Side-chain replacements in a minibinder against an archaeal 4-vinyl reductase domain

The target, an archaeal 4-vinyl reductase (4VR) domain-containing protein, has the sequence: MARLVKMSQEELDSVRRLYESVMSYACHGLFFREGMALADEIAKILPADDDPLPAGRASLLERGWAEDILFSDRGARVRGSIEVSPGSEMETCHRMRGILSKLLELHHKRRVRLAEVECMSTGARECVFEEEGSR

The starting binder, a helical protein of 74 residues, has the sequence: MESLEELRERHDEALKKVKRDGYDEESLIELKGVLERHYRRLDPEEYPDLRFAIKVNIEDAEEQLADIAARRAQ

Modelled complex:
């Protein structure tokens, strides 16, 4: 088993703010790709024939990415995402968006890209992710 | 000609708008255009990190547009 590291919510928030100061909001796409890469690595250690959604959910909760995750066919609802930064002017859960997108992609065996359409950072009760282009 | 500051503001606003509009084809085309204009104005020696991040967002928009086209062909 590979070594794990612990990071606080405040540390992740500081990294986001640092990159935003250098790259503006363009850095959000980098975080999204980071999330997809992380989910690929998580998926490599799951049983090959298992549905990646329940197994991936369990892994993300165990790792502290969120307090709860509820998948739907083309989206997810998340409570307590580690990437929440209360009082932000926009959505902040960019790595989570990439992680969830990759897990759904593996589940559906097709490309899935989510948008975070509601975020606890901007005052919503939970973070809501919906597949891009569904509206 | 727009200043770099104006292009940055339009860039950030276009990213916010495409999320608000639900990543539809029209909004993605508009986003890609704004990103390409910003990218072309940035000196690669002065702004390598911002140029890289913009290029990633352009590639993501192109992939999203391709996904829309593929869904229409099904």
């Amino acid at each position: 088993m590979a070594r794990l590291v612990k990071m606080s919510q405040e540390e992740l928030d500081s990294v986001r703010r640092l990159y935003e100061s250098v790259m503006s909001y363009a850095c959000h796409g980098l975080f999204f790709r980071e999330g997809m890469a992380l989910a690929d690595e998580i998926a490599k250690i799951l049983p090959a024939d298992d549905d990646p959604l329940p197994a991936g959910r369990a892994s993300l909760l165990e790792r502290g990415w969120a307090e709860d995750i509820l998948f739907s066919d083309r989206g997810a609802r998340v409570r307590g995402s580690i990437e929440v930064s209360p009082g932000s002017e926009m959505e902040t859960c960019h790595r989570m968006r990439g992680i969830l997108s990759k897990l759904l992609e593996l589940h559906h065996k097709r490309r899935v890209r989510l948008a975070e359409v509601e975020c606890m950072s901007t005052g919503a009760r939970e973070c809501v992710f919906e597949e891009e282009g569904s509206r | 000609m727009e200043s770099l500051e104006e292009l940055r503001e339009r860039h950030d606003e276009a990213l916010k708008k495409v999320k608000r509009d639900g990543y539809d084809e029209e909004s993605l085309i508009e986003l890609k255009g704004v990103l390409e204009r910003h990218y072309r104005r940035l000196d690669p020696e002065e702004y390598p990190d911002l140029r890289f991040a913009i290029k990633v967002n352009i590639e993501d928009a192109e992939e999203q547009l391709a996904d829309i086209a593929a869904r229409r062909a099904q």

The site includes a largely nonpolar stretch of the target from Met23 to Leu30, the basic residues Arg33, Arg111 and Arg113, and loop residues such as Met90, Glu132 and Gly133. The binder approaches it with its first and third helices and the loop after the first. All structures are computed, and every binding outcome is a prediction drawn from a modeled interface, not a measurement. Each variant is made from and compared with the baseline, the best design so far.

The first variant is Glu63Arg. Binder Glu63, on the third helix, forms salt bridges with target Arg111 and Arg113. When the replacement is modeled, the complex is destabilized. No reliable binding pose emerges, probably because a positive side chain now faces the two arginines that the glutamate attracted. The starting design remains the baseline.

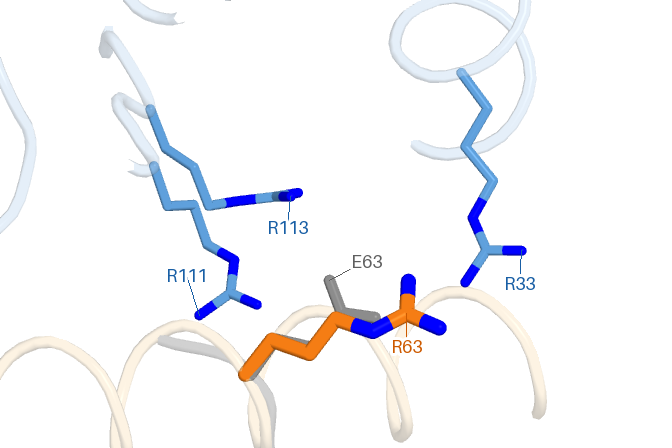
Glu63Arg near target Arg33, Arg111 and Arg113, with the old side chain in gray, the new one in orange and target residues in blue. The close-ups each come from a single predicted structure, whose polar contacts are dashed; some don't hold up in repeat predictions, and the text doesn't count them.

Ala53Glu changes a small residue on the third helix that rests against target Met23, Ala26 and Leu30. The predicted verdict is detrimental, and the variant is dropped. Its placement on the target is uncertain. A likely reason is that this nonpolar patch suits a methyl group but offers neither room nor a polar partner for a carboxylate.

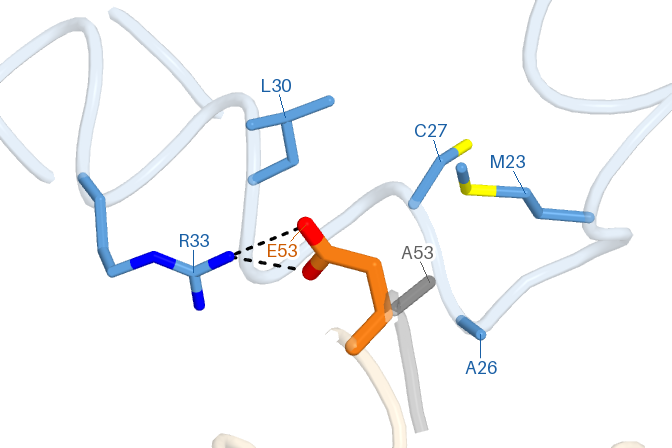
Ala53Glu with target Met23, Ala26, Cys27, Leu30 and Arg33.

The next variant is His11Trp+Leu50Trp+Asn57Met. In the baseline, binder His11 touches target Ala26, Leu50 touches Met23, and Asn57 both lies against Ala26 and hydrogen bonds to its backbone. The combination is predicted to hurt binding and is set aside. The model yields no dependable complex. Two tryptophans may crowd the surface, and methionine cannot reproduce the hydrogen bond, but the three effects cannot be separated.

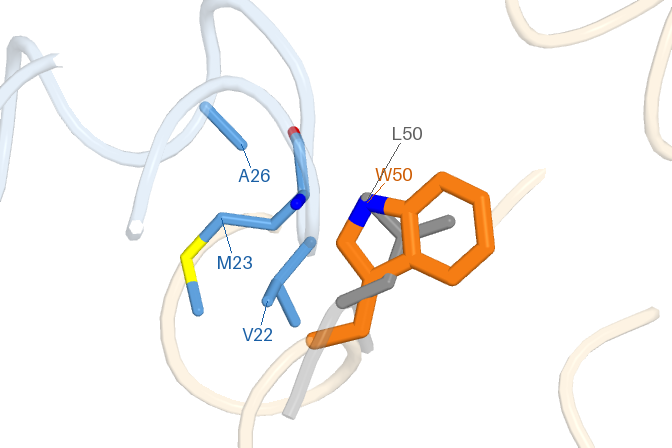
Leu50Trp with target Val22, Met23 and Ala26.

Asp12Phe+Asn57Thr alters two polar contacts. Binder Asp12, on the first helix, hydrogen bonds to target Ser24 and the backbone of Tyr25 while lying against Tyr25, and Asn57 bonds to the Ala26 backbone. With both replacements in place, the binder is predicted to underperform the baseline, which stays unchanged. The pose is unresolved. Phenylalanine has no polar group to stand in for the carboxylate, and threonine may be too short to reach Ala26, so either could be responsible.

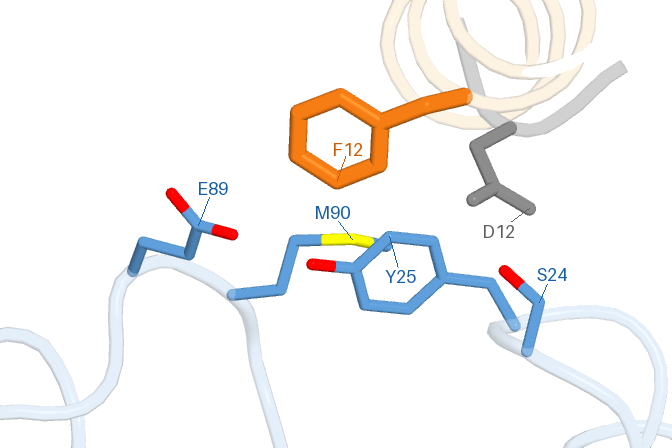
Asp12Phe with target Ser24, Tyr25, Glu89 and Met90.

Tyr23Asn+Val56Phe+Asn57Asp spans the binder's loop and third helix. Tyr23 lies on target Ala115 and Glu132, Val56 sits against Leu30 and Arg33, and Asn57 again supplies the bond to Ala26. The predicted consequence is weakened binding, and none of the three is retained. With no trustworthy pose to inspect, the possible causes include lost aromatic surface at 23, excess bulk at 56 and a new charge at 57.

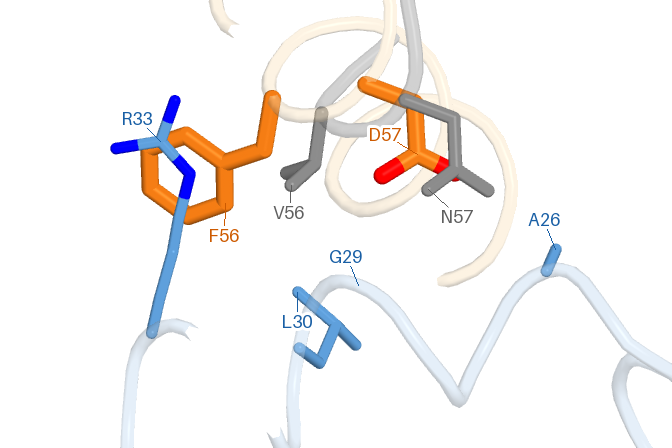
Val56Phe and Asn57Asp with target Ala26, Gly29, Leu30 and Arg33.

Arg8Ala+Ile68Ala shortens two side chains. Binder Arg8, on the first helix, touches and hydrogen bonds to target Ser24, whereas Ile68, late in the third helix, has no persistent target contact. Set against the baseline, the variant is superior in predicted binding and becomes the new baseline. Neither alanine makes a lasting contact, and the binder also loses those of Lys16 with Met90 and of Asp49 and Ala53 with Met23. The contacts do not explain the gain. Alanine's preference for helices may contribute, and the Arg8 hydrogen bond appears dispensable.

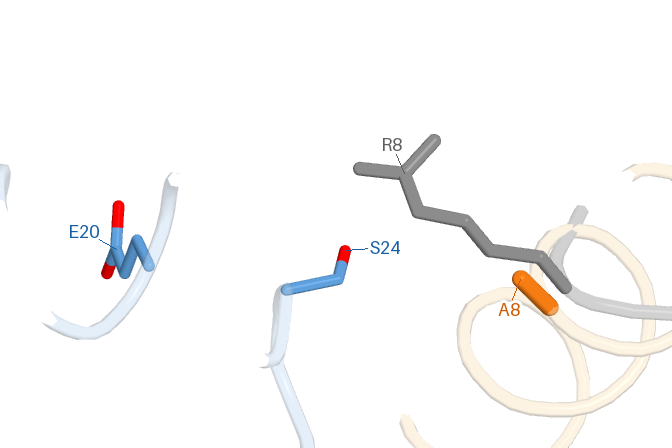
Arg8Ala with target Glu20 and Ser24.

In Gly33Ser+Asn57Asp, binder Gly33 belongs to the second helix and does not engage the target, while Asn57 still bonds to the Ala26 backbone. Modeling indicates a less stable complex, so the pair is rejected. Ser33 makes no regular contact, and Asp57 only grazes target Ala26 and Gly29. Binder Lys19 gains a contact with Met90 and Gln64 one with Glu132. The missing hydrogen bond is a plausible cause, although this variant alone cannot exclude the serine.

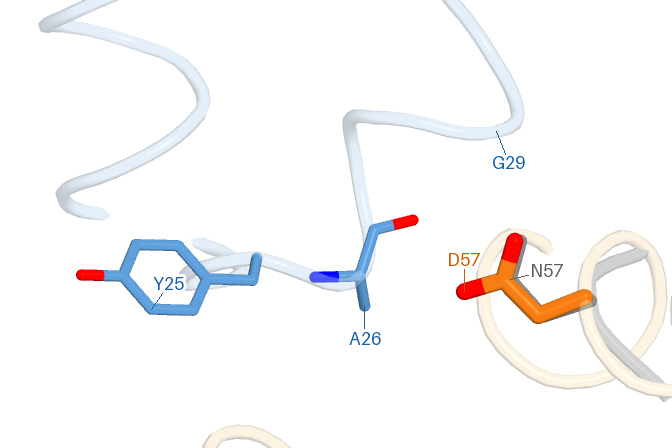
Asn57Asp, from the double variant, with target Tyr25, Ala26 and Gly29.

Asn57Asp by itself exchanges the amide that bonds to the target's Ala26 backbone for a carboxylate of similar size. The computed verdict is detrimental, and Asn57 stays. The aspartate again just brushes Ala26 and Gly29, without the hydrogen bond. Asparagine probably donates that bond to a backbone carbonyl, which a charged aspartate cannot do. Loss of the amide may likewise have contributed in the earlier variants carrying methionine, threonine or aspartate here.

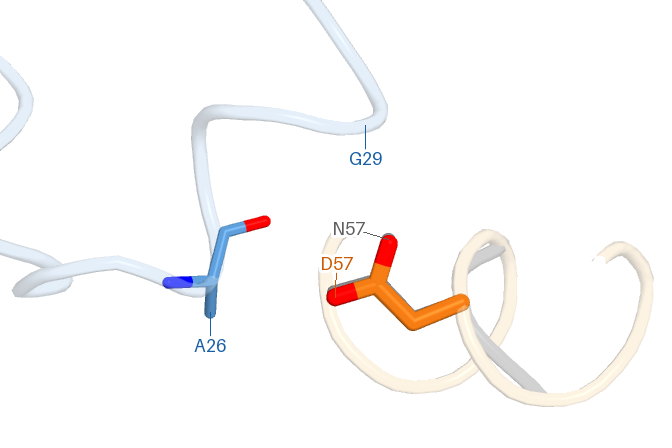
Asn57Asp alone, with target Ala26 and Gly29.

Asp60Pro falls in the middle of the binder's third helix, where Asp60 forms a salt bridge with target Arg33. The replacement is predicted to hurt binding severely and is discarded. No credible pose is obtained. Beyond removing the charge, proline lacks the backbone amide hydrogen that a helix needs, and it probably distorts the helix that carries most of the interface.

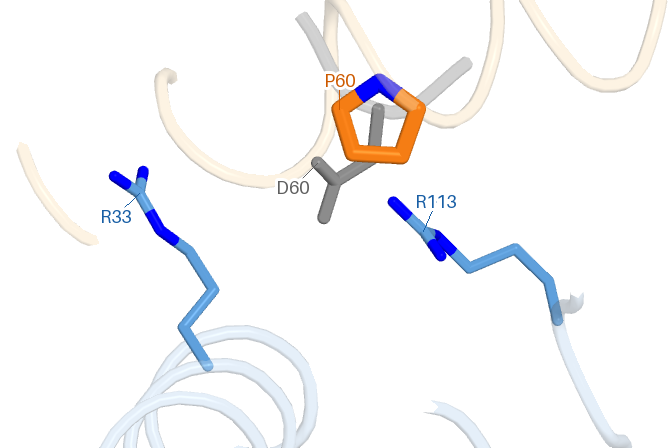
Asp60Pro with target Arg33 and Arg113.

His38Tyr lies on the binder's second helix, where the histidine has no sustained contact with the target. With tyrosine in place, the binder is predicted to outbind the baseline by a wide margin, and it becomes the baseline in turn. Tyr38 does not engage the target either. Elsewhere, binder His11 gains a contact with Tyr25, Ala53 with Met23 and Gln64 with Glu132, while Leu15 loses Tyr25 and Ala53 loses Ala26. The effect seems indirect: tyrosine may improve packing within the binder and adjust how its helices meet the target, though the contacts do not establish this.

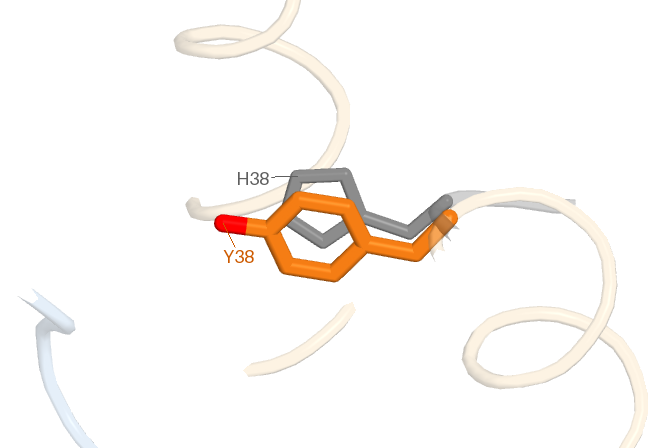
His38Tyr, with no target residue close enough to be drawn.

Gln64Leu replaces a third-helix residue that lies against target Arg113 and Glu132 and hydrogen bonds to Glu132. The expected consequence is greatly weakened binding, and the glutamine is kept. Leu64 still touches both target residues but makes no hydrogen bond. This suggests that filling the space is insufficient, and that a side chain between these charged groups needs a polar end.

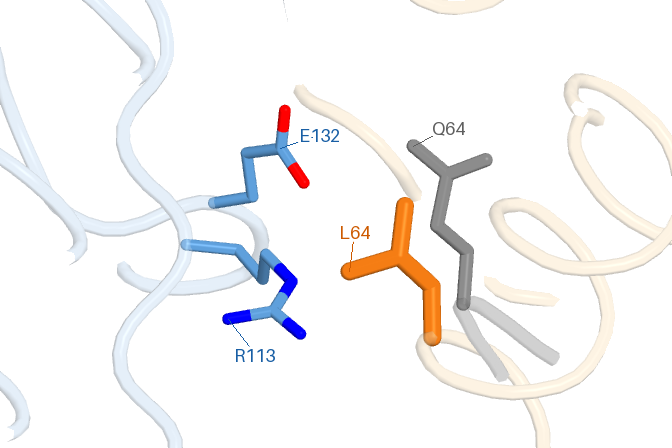
Gln64Leu with target Arg113 and Glu132.

Lys19Val concerns the end of the binder's first helix, where Lys19 now touches target Glu91 and forms a salt bridge with it. The variant's predicted binding is about indistinguishable from that of the baseline, which is retained. Val19 keeps the contact without the charge pairing, and binder Leu15 regains Tyr25. The salt bridge may contribute little, or the recovered packing may offset its loss.

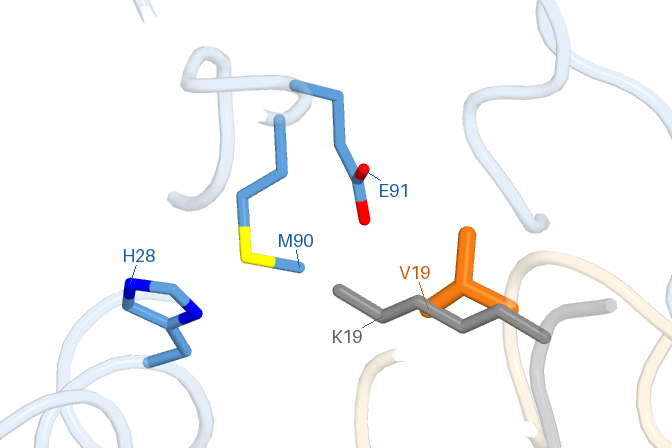
Lys19Val with target His28, Met90 and Glu91.

Glu9Lys+Asp60Ile+Ala70Glu includes one interface position. Binder Asp60 currently pairs with target Arg33 and Arg113 and lies against the latter, whereas Glu9 and Ala70 make no stable target contact. When the three are modeled together, the complex is stabilized, and all pass into the baseline. Ile60 gives up the salt bridges to rest on target Gly29 and Phe32, and binder Glu63 gains packing against Arg111. Lys9 and Glu70 remain unengaged.

Glycine leaves room beside the phenylalanine ring that a branched hydrophobic side chain could usefully fill, although no variant isolates Ile60 from its companions. The tolerated loss of Asp60 also suggests that the proline result mainly reflects damage to the helix.

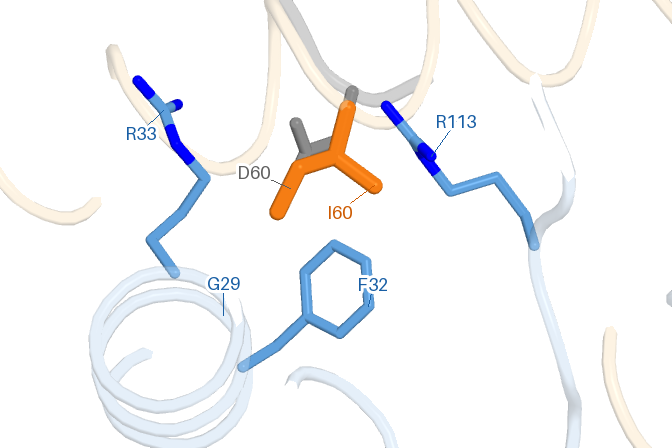
Asp60Ile with target Gly29, Phe32, Arg33 and Arg113.

In Arg20Gln+Gln64Val, binder Arg20 on the first helix has no consistent target contact, while Gln64 touches and hydrogen bonds to target Glu132. The predicted verdict is strongly detrimental, and the baseline stands. The binder's position cannot be assigned with confidence. Valine, like leucine, cannot bond to Glu132, which makes position 64 the likelier cause, although Arg20Gln is not tested separately.

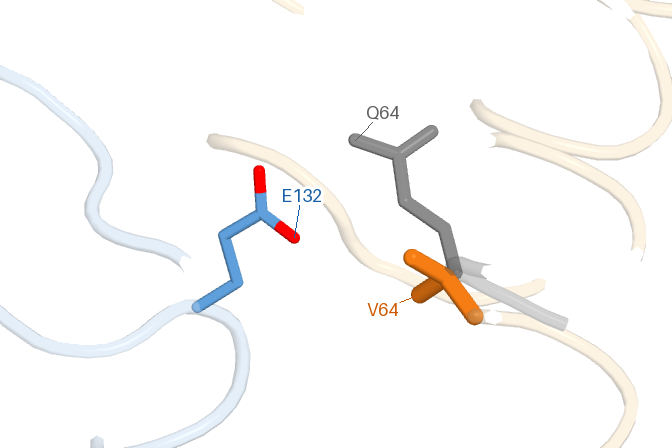
Gln64Val with target Glu132, the variant laid onto the earlier design's pose.

Gly22Asp+Asp49Met changes two residues with marginal contacts: binder Gly22, in the loop, skims target Gly133, and Asp49, on the third helix, skims Met23. The pair is predicted to hurt binding substantially and is not adopted. No well-defined complex results, and such faint contacts do not account for that. Glycine may allow a loop shape that positions binder Tyr23, or Asp49 may stabilize the start of its helix.

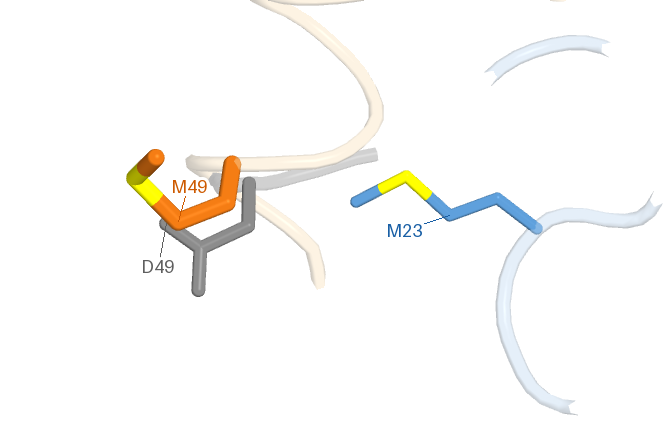
Asp49Met with target Met23, the variant laid onto the earlier design's pose.

Glu63Lys alters the binder glutamate that now lies against target Arg111 and forms a salt bridge with Arg113. With lysine in place, the binder is predicted to fall far below the baseline, and the glutamate is retained. The pose is again uncertain. As with arginine at this position, repulsion from the target's basic patch is the likely reason.

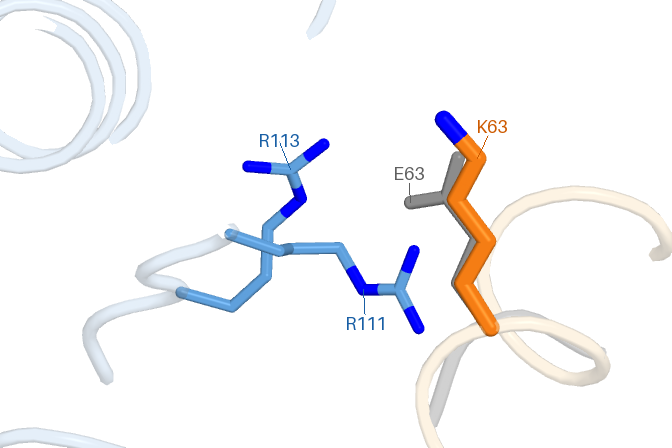
Glu63Lys with target Arg111 and Arg113, the variant laid onto the earlier design's pose.

The best design overall is therefore Arg8Ala+Glu9Lys+His38Tyr+Asp60Ile+Ile68Ala+Ala70Glu. It has a confidently modeled interface and is predicted to bind far better than the starting design, although Ile60 is the only replaced residue in steady contact with the target. Its sequence is: MESLEELAKRHDEALKKVKRDGYDEESLIELKGVLERYYRRLDPEEYPDLRFAIKVNIEIAEEQLADAAERRAQ

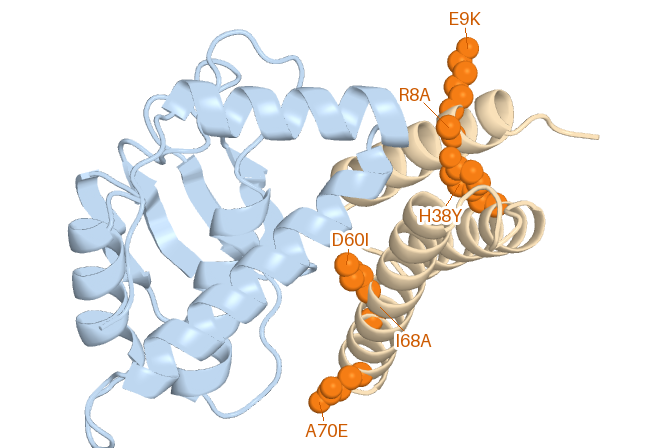
The whole final complex, with the target in pale blue, the binder in pale orange and side chains that differ from the start as orange spheres.

For this target, the predictions favor a binder whose intact third helix combines a nonpolar face with well-placed polar groups. Binder Leu50, Phe52, Ala53 and Val56 cover target Met23 and Leu30, with a small, uncharged residue preferred at 53. Ile60 extends this face to Gly29 and Phe32, though its support comes from a combined variant. Amides are favored at 57, for the Ala26 backbone, and at 64, for Glu132. An acidic residue is favored at 63 opposite Arg113, flanked by Glu59 and Asp67, which pair with Arg33 and Arg111.

Outside that helix, binder His11, Asp12 and Lys16 surround target Tyr25, and Tyr23 covers Ala115 and Glu132, though none is tested alone. The predictions favor tyrosine at 38, away from the interface, and tolerate losing the polar contacts of Arg8 and Lys19. They disfavor positive charge at 63, a carboxylate at 53 or 57, hydrophobic replacements at 64 and proline at 60. Less certainly, they argue against bulky aromatics at 11, 12, 50 and 56 and against changing Gly22 and Asp49 together.